# Designing a minibinder against a YdeI/OmpD-associated protein

Our target is a Bacteroidota protein annotated as Bacteriocin-protection, YdeI or OmpD-Associated.

Target sequence: MEVKDGRPAIYCKTRKEWRKWLNENCETEKSIWLILHKKNSTKACVSLIEATEEAVCFGWIDSLCKKRDEESYYLTFTLRNPKRSNWSDRNIERAERMIEQGLMTGHGLKFIEIAKEKGKWKET

Starting minibinder: GLSLREQIDALDRQLDAALRAFKRRMSELAAEGFGNDSPEMREAVREYYREEKALRQRKAAVKRRLQ

Here is the predicted structure of the unmutated complex.
């Protein structure tokens, strides 16, 4: 398994592979590097958009980005802190789309409900 | 007819009831062995969100009339 700064790094060829990892690990792991490929790469890879969409479905969020090589980079995905996490307009919109598309899980919704209770969720 | 204040109170009760029903539904599905990524769980999440949003929108409309 590839390691970056003492943390595992994984590569997912598809959105489905990334969702599978999240579904299996979202409750037991706290962080992972996801290896993403730049647009100039020919290697099949889950897209940044897809990765962030799937993450919100399981209560995870992206953060730190680090260079890997000429065609790829690492993006950290971490479990949201349920009490301290802030919800940007972009993250709220993303979560709402995932719900409407039928992709949101009970795990992701739990974090949304906590955000509403703590006044972190902007109502329309 | 109900006053605007009474309408808000009724909508708040409906929101509370919807949340309790949803939590019960999630527990029932988990007890039946459905996982978080099962179609059954995802549909329950979707249905609750749509109901909750509609109730909140109705509540916001009533509140605007109190201004």
């Amino acid at each position: 398994m590839e390691v970056k700064d003492g943390r595992p790094a994984i590569y997912c060829k598809t959105r489905k592979e990334w969702r599978k990892w999240l579904n299996e690990n979202c409750e037991t792991e706290k962080s992972i590097w996801l290896i993403l490929h730049k647009k100039n790469s020919t290697k099949a890879c889950v897209s940044l958009i897809e990765a962030t969409e799937e993450a919100v479905c399981f209560g995870w969020i992206d953060s730190l980005c680090k260079k890997r090589d000429e065609e790829s980079y690492y993006l950290t995905f971490t479990l949201r802190n349920p009490k301290r996490s802030n919800w940007s307009d972009r993250n709220i919109e993303r979560a709402e789309r995932m719900i409407e598309q039928g992709l949101m899980t009970g795990h992701g919704l739990k974090f949304i409900e906590i955000a509403k209770e703590k006044g972190k969720w902007k109502e329309t | 007819g109900l006053s605007l204040r009474e309408q808000i109170d009724a909508l708040d009760r409906q929101l509370d009831a919807a949340l309790r029903a949803f939590k019960r539904r999630m527990s029932e599905l988990a007890a039946e062995g459905f996982g978080n990524d099962s179609p059954e769980m995802r549909e329950a999440v979707r249905e609750y969100y749509r109901e909750e949003k509609a109730l909140r929108q109705r509540k916001a409309a009533v509140k605007r009339r109190l201004q």

Every structure and binding outcome here is a computed prediction, not a measurement.

## Step 1: R50H

We begin in the binder's second helix, where Arg50 forms a salt bridge with the target's Glu100. The mutant is R50H, and its predicted classification is strongly affinity-enhancing. It becomes the template, the design we build on.

His50 hydrogen-bonds to Glu100, while the binder's Arg46 gains a salt bridge to that glutamate and touches target Ile99. Binder Lys53 also pairs with target Glu96. Perhaps the smaller, largely neutral histidine lets its positive neighbours reach these acids.

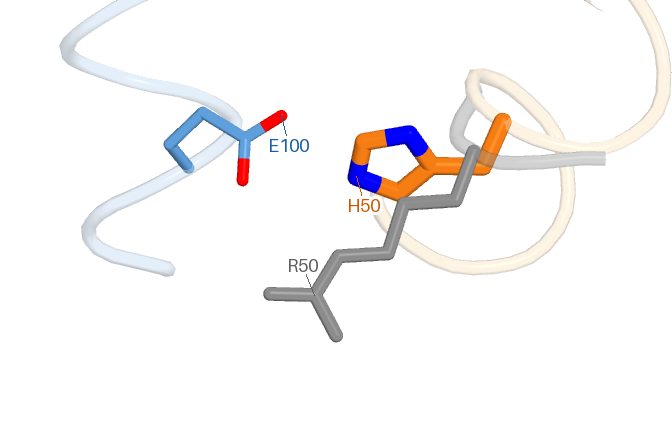
R50H beside target Glu100, with the old side chain gray, the new one orange and the target blue. The close-ups each come from a single predicted structure, whose polar contacts are dashed; the text counts only contacts that most of the models share.

## Step 2: N36E/R42M/V45L/Y49N

On the target, the binder's loop residue Asn36 contacts His107, Arg42 meets Gly102 and Leu103, Val45 rests against Met104 and Leu109, and Tyr49 reaches Glu96 and Ile99. Our model estimates that changing all four greatly diminishes binding.

No reliable bound arrangement emerges, so we cannot trace the loss to any one change. We keep the template.

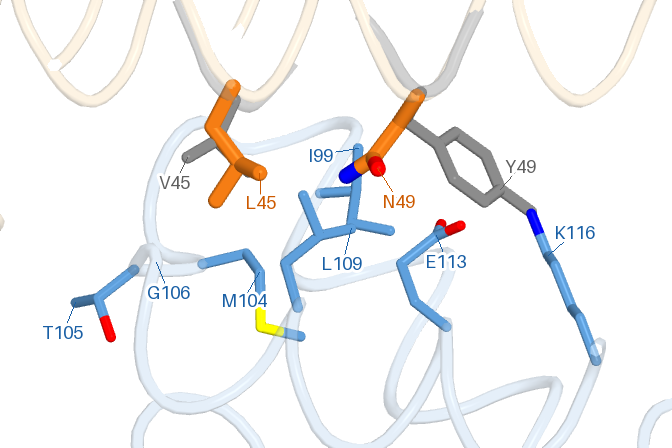
Y49N and V45L overlaid on the template's pose, near target Ile99, Met104 and Leu109.

## Step 3: N36D/R42F/E52H/Q57E

Asn36 and Arg42 change again, along with Glu52, which pairs with target Lys116, and Gln57, which grazes target Thr124. By the model's reckoning, this variant is a far weaker binder than the template, and we set it aside.

Its placement is too uncertain to read contacts from. Replacing two charged interface residues may matter, but this step cannot separate the causes.

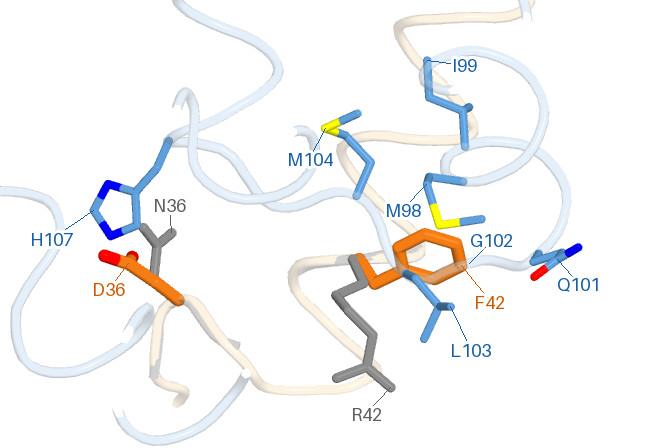
R42F and N36D overlaid on the template's pose, near target Gly102, Leu103 and His107.

## Step 4: E32Q

Glu32, in the binder's first helix, has no lasting contact with the target. In the E32Q variant, predicted recognition of the target is greatly improved, and this becomes our template.

Gln32 makes no lasting contact either, although binder Arg56 gains a salt bridge to target Glu123. Shedding a negative charge might suit a site rich in glutamates, but local contacts do not explain the gain.

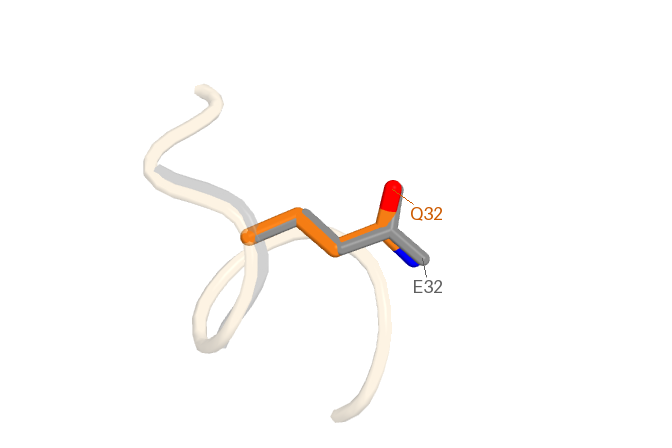
E32Q, with no target residue close enough to draw.

## Step 5: F22Y/N36D/R46Y/K59R

Phe22, in the first helix, leans on target Leu109, and Asn36 contacts target His107. Arg46 engages target Ile99 and Glu100, while Lys59 has no steady partner. The prediction classes this mutant as affinity-enhancing, and we carry all four changes forward.

Tyr22 and Asp36 keep their predecessors' partners, though the aspartate sits near the like charge of target Glu27. Tyr46 lies against Ile99 and Glu100, trading polar bonds for packing. That broad ring may suit the surface, but no change can be credited alone.

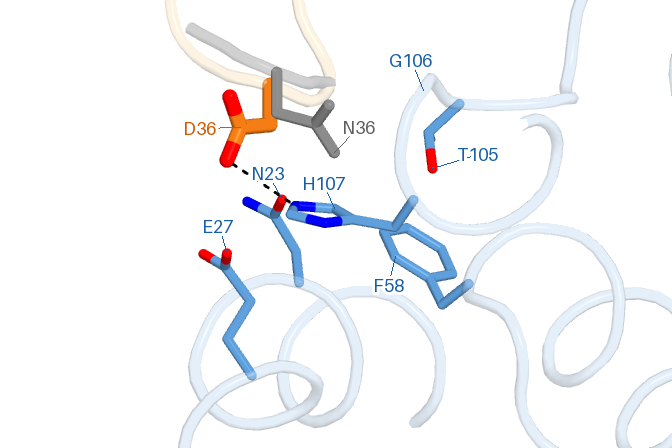
N36D among target Asn23, Glu27, Phe58 and His107.

## Step 6: A10E/Y46R/H50I/K53R

Ala10 has no steady target contact. Tyr46 covers target Ile99 and Glu100, His50 hydrogen-bonds to that glutamate, and Lys53 pairs with target Glu96. Our model estimates that these changes diminish binding, so the template stands.

Arg46 still reaches Ile99 and bonds to the Glu100 backbone, but Glu10, Ile50 and Arg53 find no steady partner. Losing polar contacts to the two target acids is a plausible cost.

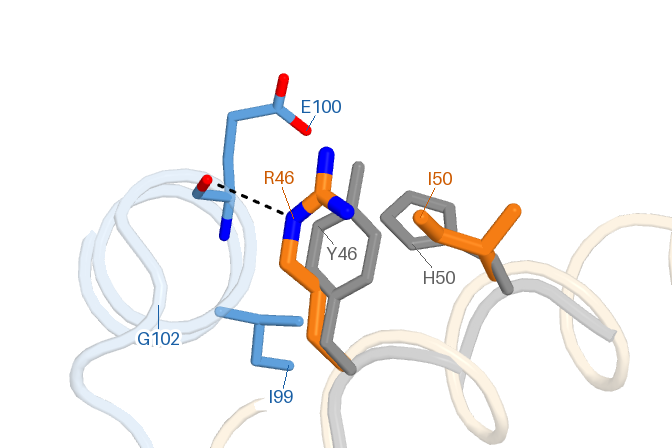
Y46R and H50I beside target Ile99, Glu100 and Gly102.

## Step 7: V45W

Val45, in the second helix, nestles against target Met104, Thr105 and Leu109. By the model's reckoning, V45W binds far more weakly than the template, so valine stays.

The complex can no longer be modelled with confidence. Tryptophan is hydrophobic too, but probably much too bulky for this spot.

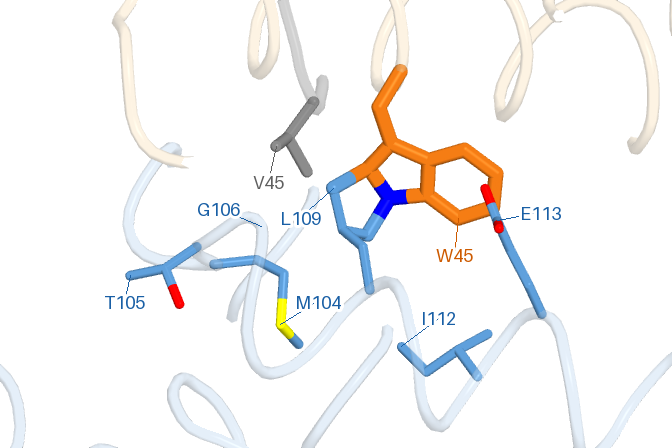
V45W among target Met104, Thr105, Leu109 and Ile112.

## Step 8: Y49D

One helical turn along, Tyr49 hydrogen-bonds to target Glu96 and rests on target Ile99. In the Y49D variant, predicted recognition is far poorer, and we retain tyrosine.

There is no dependable pose to inspect. Aspartate presumably gives up the ring's packing while bringing a negative charge toward Glu96.

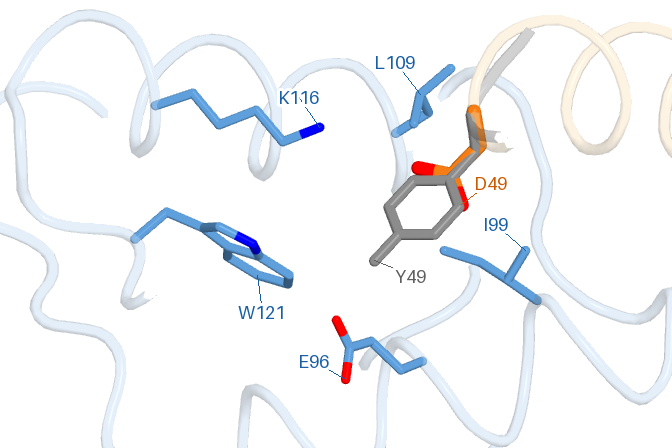
Y49D overlaid on the template's pose, near target Glu96, Ile99 and Trp121.

## Step 9: D37Q

Back in the binder's loop, Asp37 forms a salt bridge with target Arg19. The mutant D37Q is computed to be strongly affinity-reducing, and we drop it.

The model cannot settle on a bound position. Glutamine is longer and uncharged, so the missing charge pair is a likely cause.

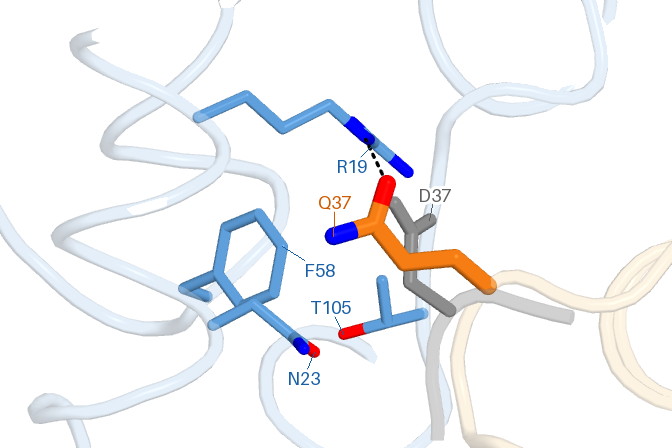
D37Q near target Arg19, Asn23, Phe58 and Thr105.

## Step 10: R42F

Arg42, in the second helix, hydrogen-bonds to the backbone of target Gly102 and touches target Leu103, despite the nearby positive charge of target Arg19. Our model estimates that R42F alone greatly diminishes binding, so arginine remains.

Phe42 lies against target Gly102, Leu103 and Met104, but the hydrogen bond disappears and binder Val45 loses touch with target Thr105. Extra packing apparently cannot replace what arginine supplies.

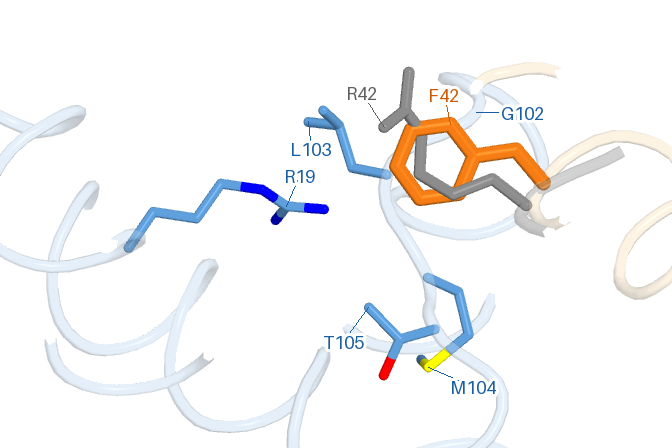
R42F beside target Arg19, Gly102, Leu103 and Met104.

## Step 11: D37T

We return to Asp37, the partner of target Arg19, this time with threonine. By the model's reckoning, D37T is a much weaker binder, and the template is unchanged.

Thr37 touches target Asn23 and Phe58, and binder Arg42 gains packing against target Gly102, but the salt bridge is gone. Two differently shaped neutral replacements now suggest that the charge matters.

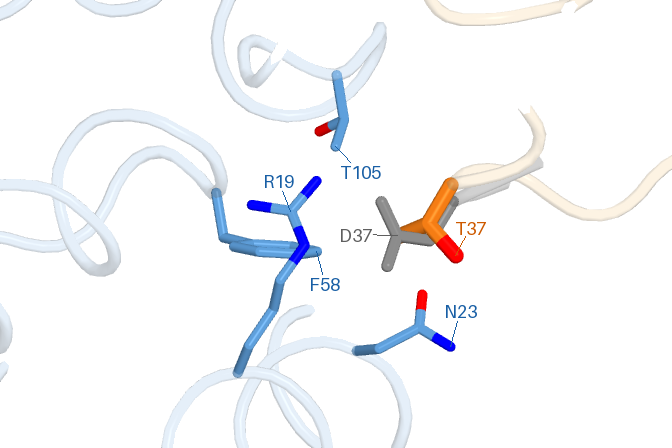
D37T near target Arg19, Asn23, Phe58 and Thr105.

## Step 12: K53R

Lys53, in the second helix, pairs with target Glu96. In the K53R variant, predicted recognition is about equal to that of the template, which we keep.

Arg53 exchanges the salt bridge for a hydrogen bond to target Thr124, perhaps an even trade. This suggests that K53R alone does not account for step 6.

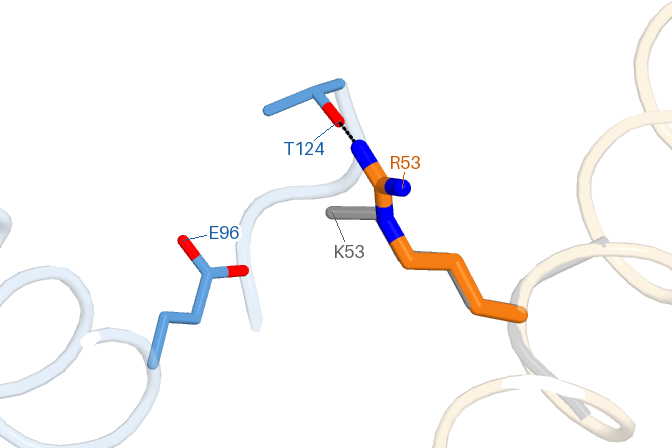
K53R with target Glu96 and Thr124.

## Step 13: E52S

Next door, Glu52 forms a salt bridge with target Lys116 but also lies near target Glu113. The predicted classification of E52S is roughly affinity-neutral, and we do not adopt it.

Ser52 only brushes Glu113. The binder's Tyr48 now bonds to and rests against that glutamate, and its Arg56 switches there from target Glu123. These contacts, with less repulsion, may offset the lost bridge.

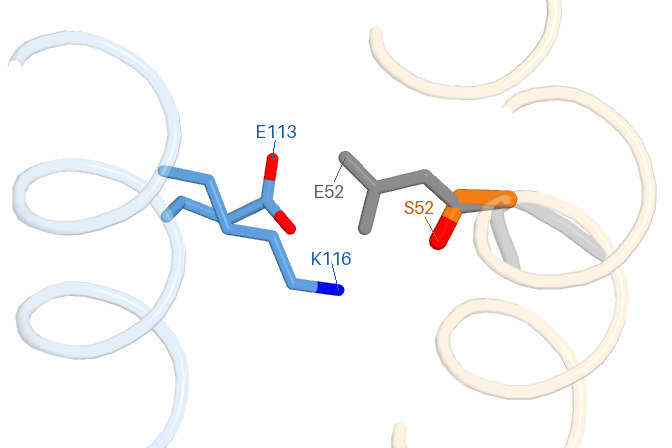
E52S with target Glu113 and Lys116.

## Step 14: D37P/Y49E/H50Y/R56I

Asp37, Tyr49, His50 and Arg56 make polar contacts with target Arg19, Glu96, Glu100 and Glu123, respectively. Our model estimates that replacing them together sharply diminishes binding, so we stay with the template.

No trustworthy complex results. The loss fits the sensitivity already seen at positions 37 and 49, though we cannot apportion it.

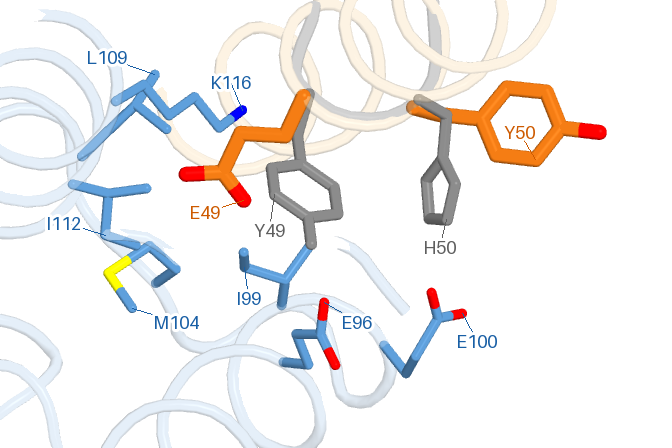
Y49E and H50Y overlaid on the template's pose, near target Glu96, Ile99 and Glu100.

## Step 15: D36N

Asp36 hydrogen-bonds to and leans on target His107, close to target Glu27. By the model's reckoning, restoring asparagine gives about as good a binder as the template, and Asp36 stays.

Asn36 preserves the His107 contacts without the like-charge pairing. Charge seems unimportant here, so the gain in step 5 probably comes from among its other changes.

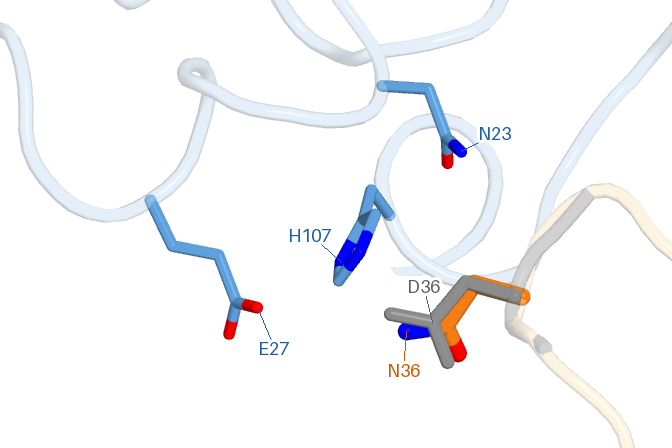
D36N beside target Asn23, Glu27 and His107.

## Step 16: M26H/R42S/Y46V/E52Q

On the target, the first helix's Met26 skims Gly106, Arg42 engages Gly102 and Leu103, Tyr46 covers Ile99 and Glu100, and Glu52 pairs with Lys116. In this variant, predicted recognition is far poorer, and the template holds.

His26 has no steady contact. Ser42 keeps a bond to the Gly102 backbone but loses Leu103, Val46 reaches only Ile99, and Gln52 hydrogen-bonds to Lys116. Binder Tyr48 gains target Glu113, while Val45 loses target Thr105. The shorter side chains at 42 and 46 may cover too little surface, though neither change is tested alone.

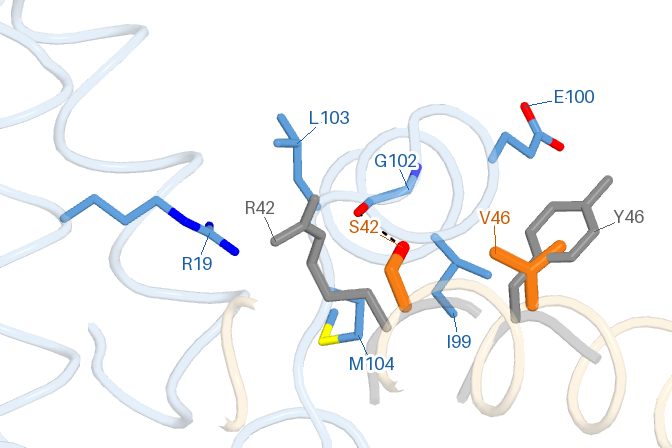
R42S and Y46V near target Ile99, Glu100, Gly102 and Leu103.

## The best design and what the target wants

Our best design comes from step 5 and carries F22Y/E32Q/N36D/R46Y/H50 in place of the starting residues, the histidine from R50H, together with K59R. It is predicted to bind far better than the start, with a confidently modelled interface.

Final sequence: GLSLREQIDALDRQLDAALRAYKRRMSELAAQGFGDDSPEMREAVYEYYHEEKALRQRRAAVKRRLQ

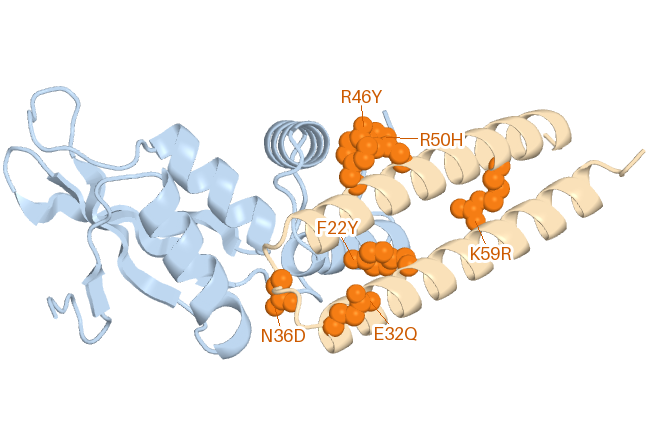
The final complex, with the target pale blue, the binder pale orange and the changed side chains as orange spheres.

So what do the predictions favor? In the binder's loop, they favor a negative Asp37 facing target Arg19. Along the second helix, they favor a long hydrogen-bond donor, Arg42, at target Gly102 and Leu103; a compact hydrophobic Val45 against target Met104 and Leu109; and Tyr49, which both packs against target Ile99 and bonds to target Glu96.

They also prefer histidine to arginine at binder position 50, and glutamine to glutamate at 32. Tyrosine at 46 looks useful, though it is never tested alone. Positions 36, 52 and 53 tolerate the single changes we have seen.

The predictions advise against neutralizing position 37, putting phenylalanine at 42, crowding 45 with a large ring, or trading the tyrosine at 49 for an acid.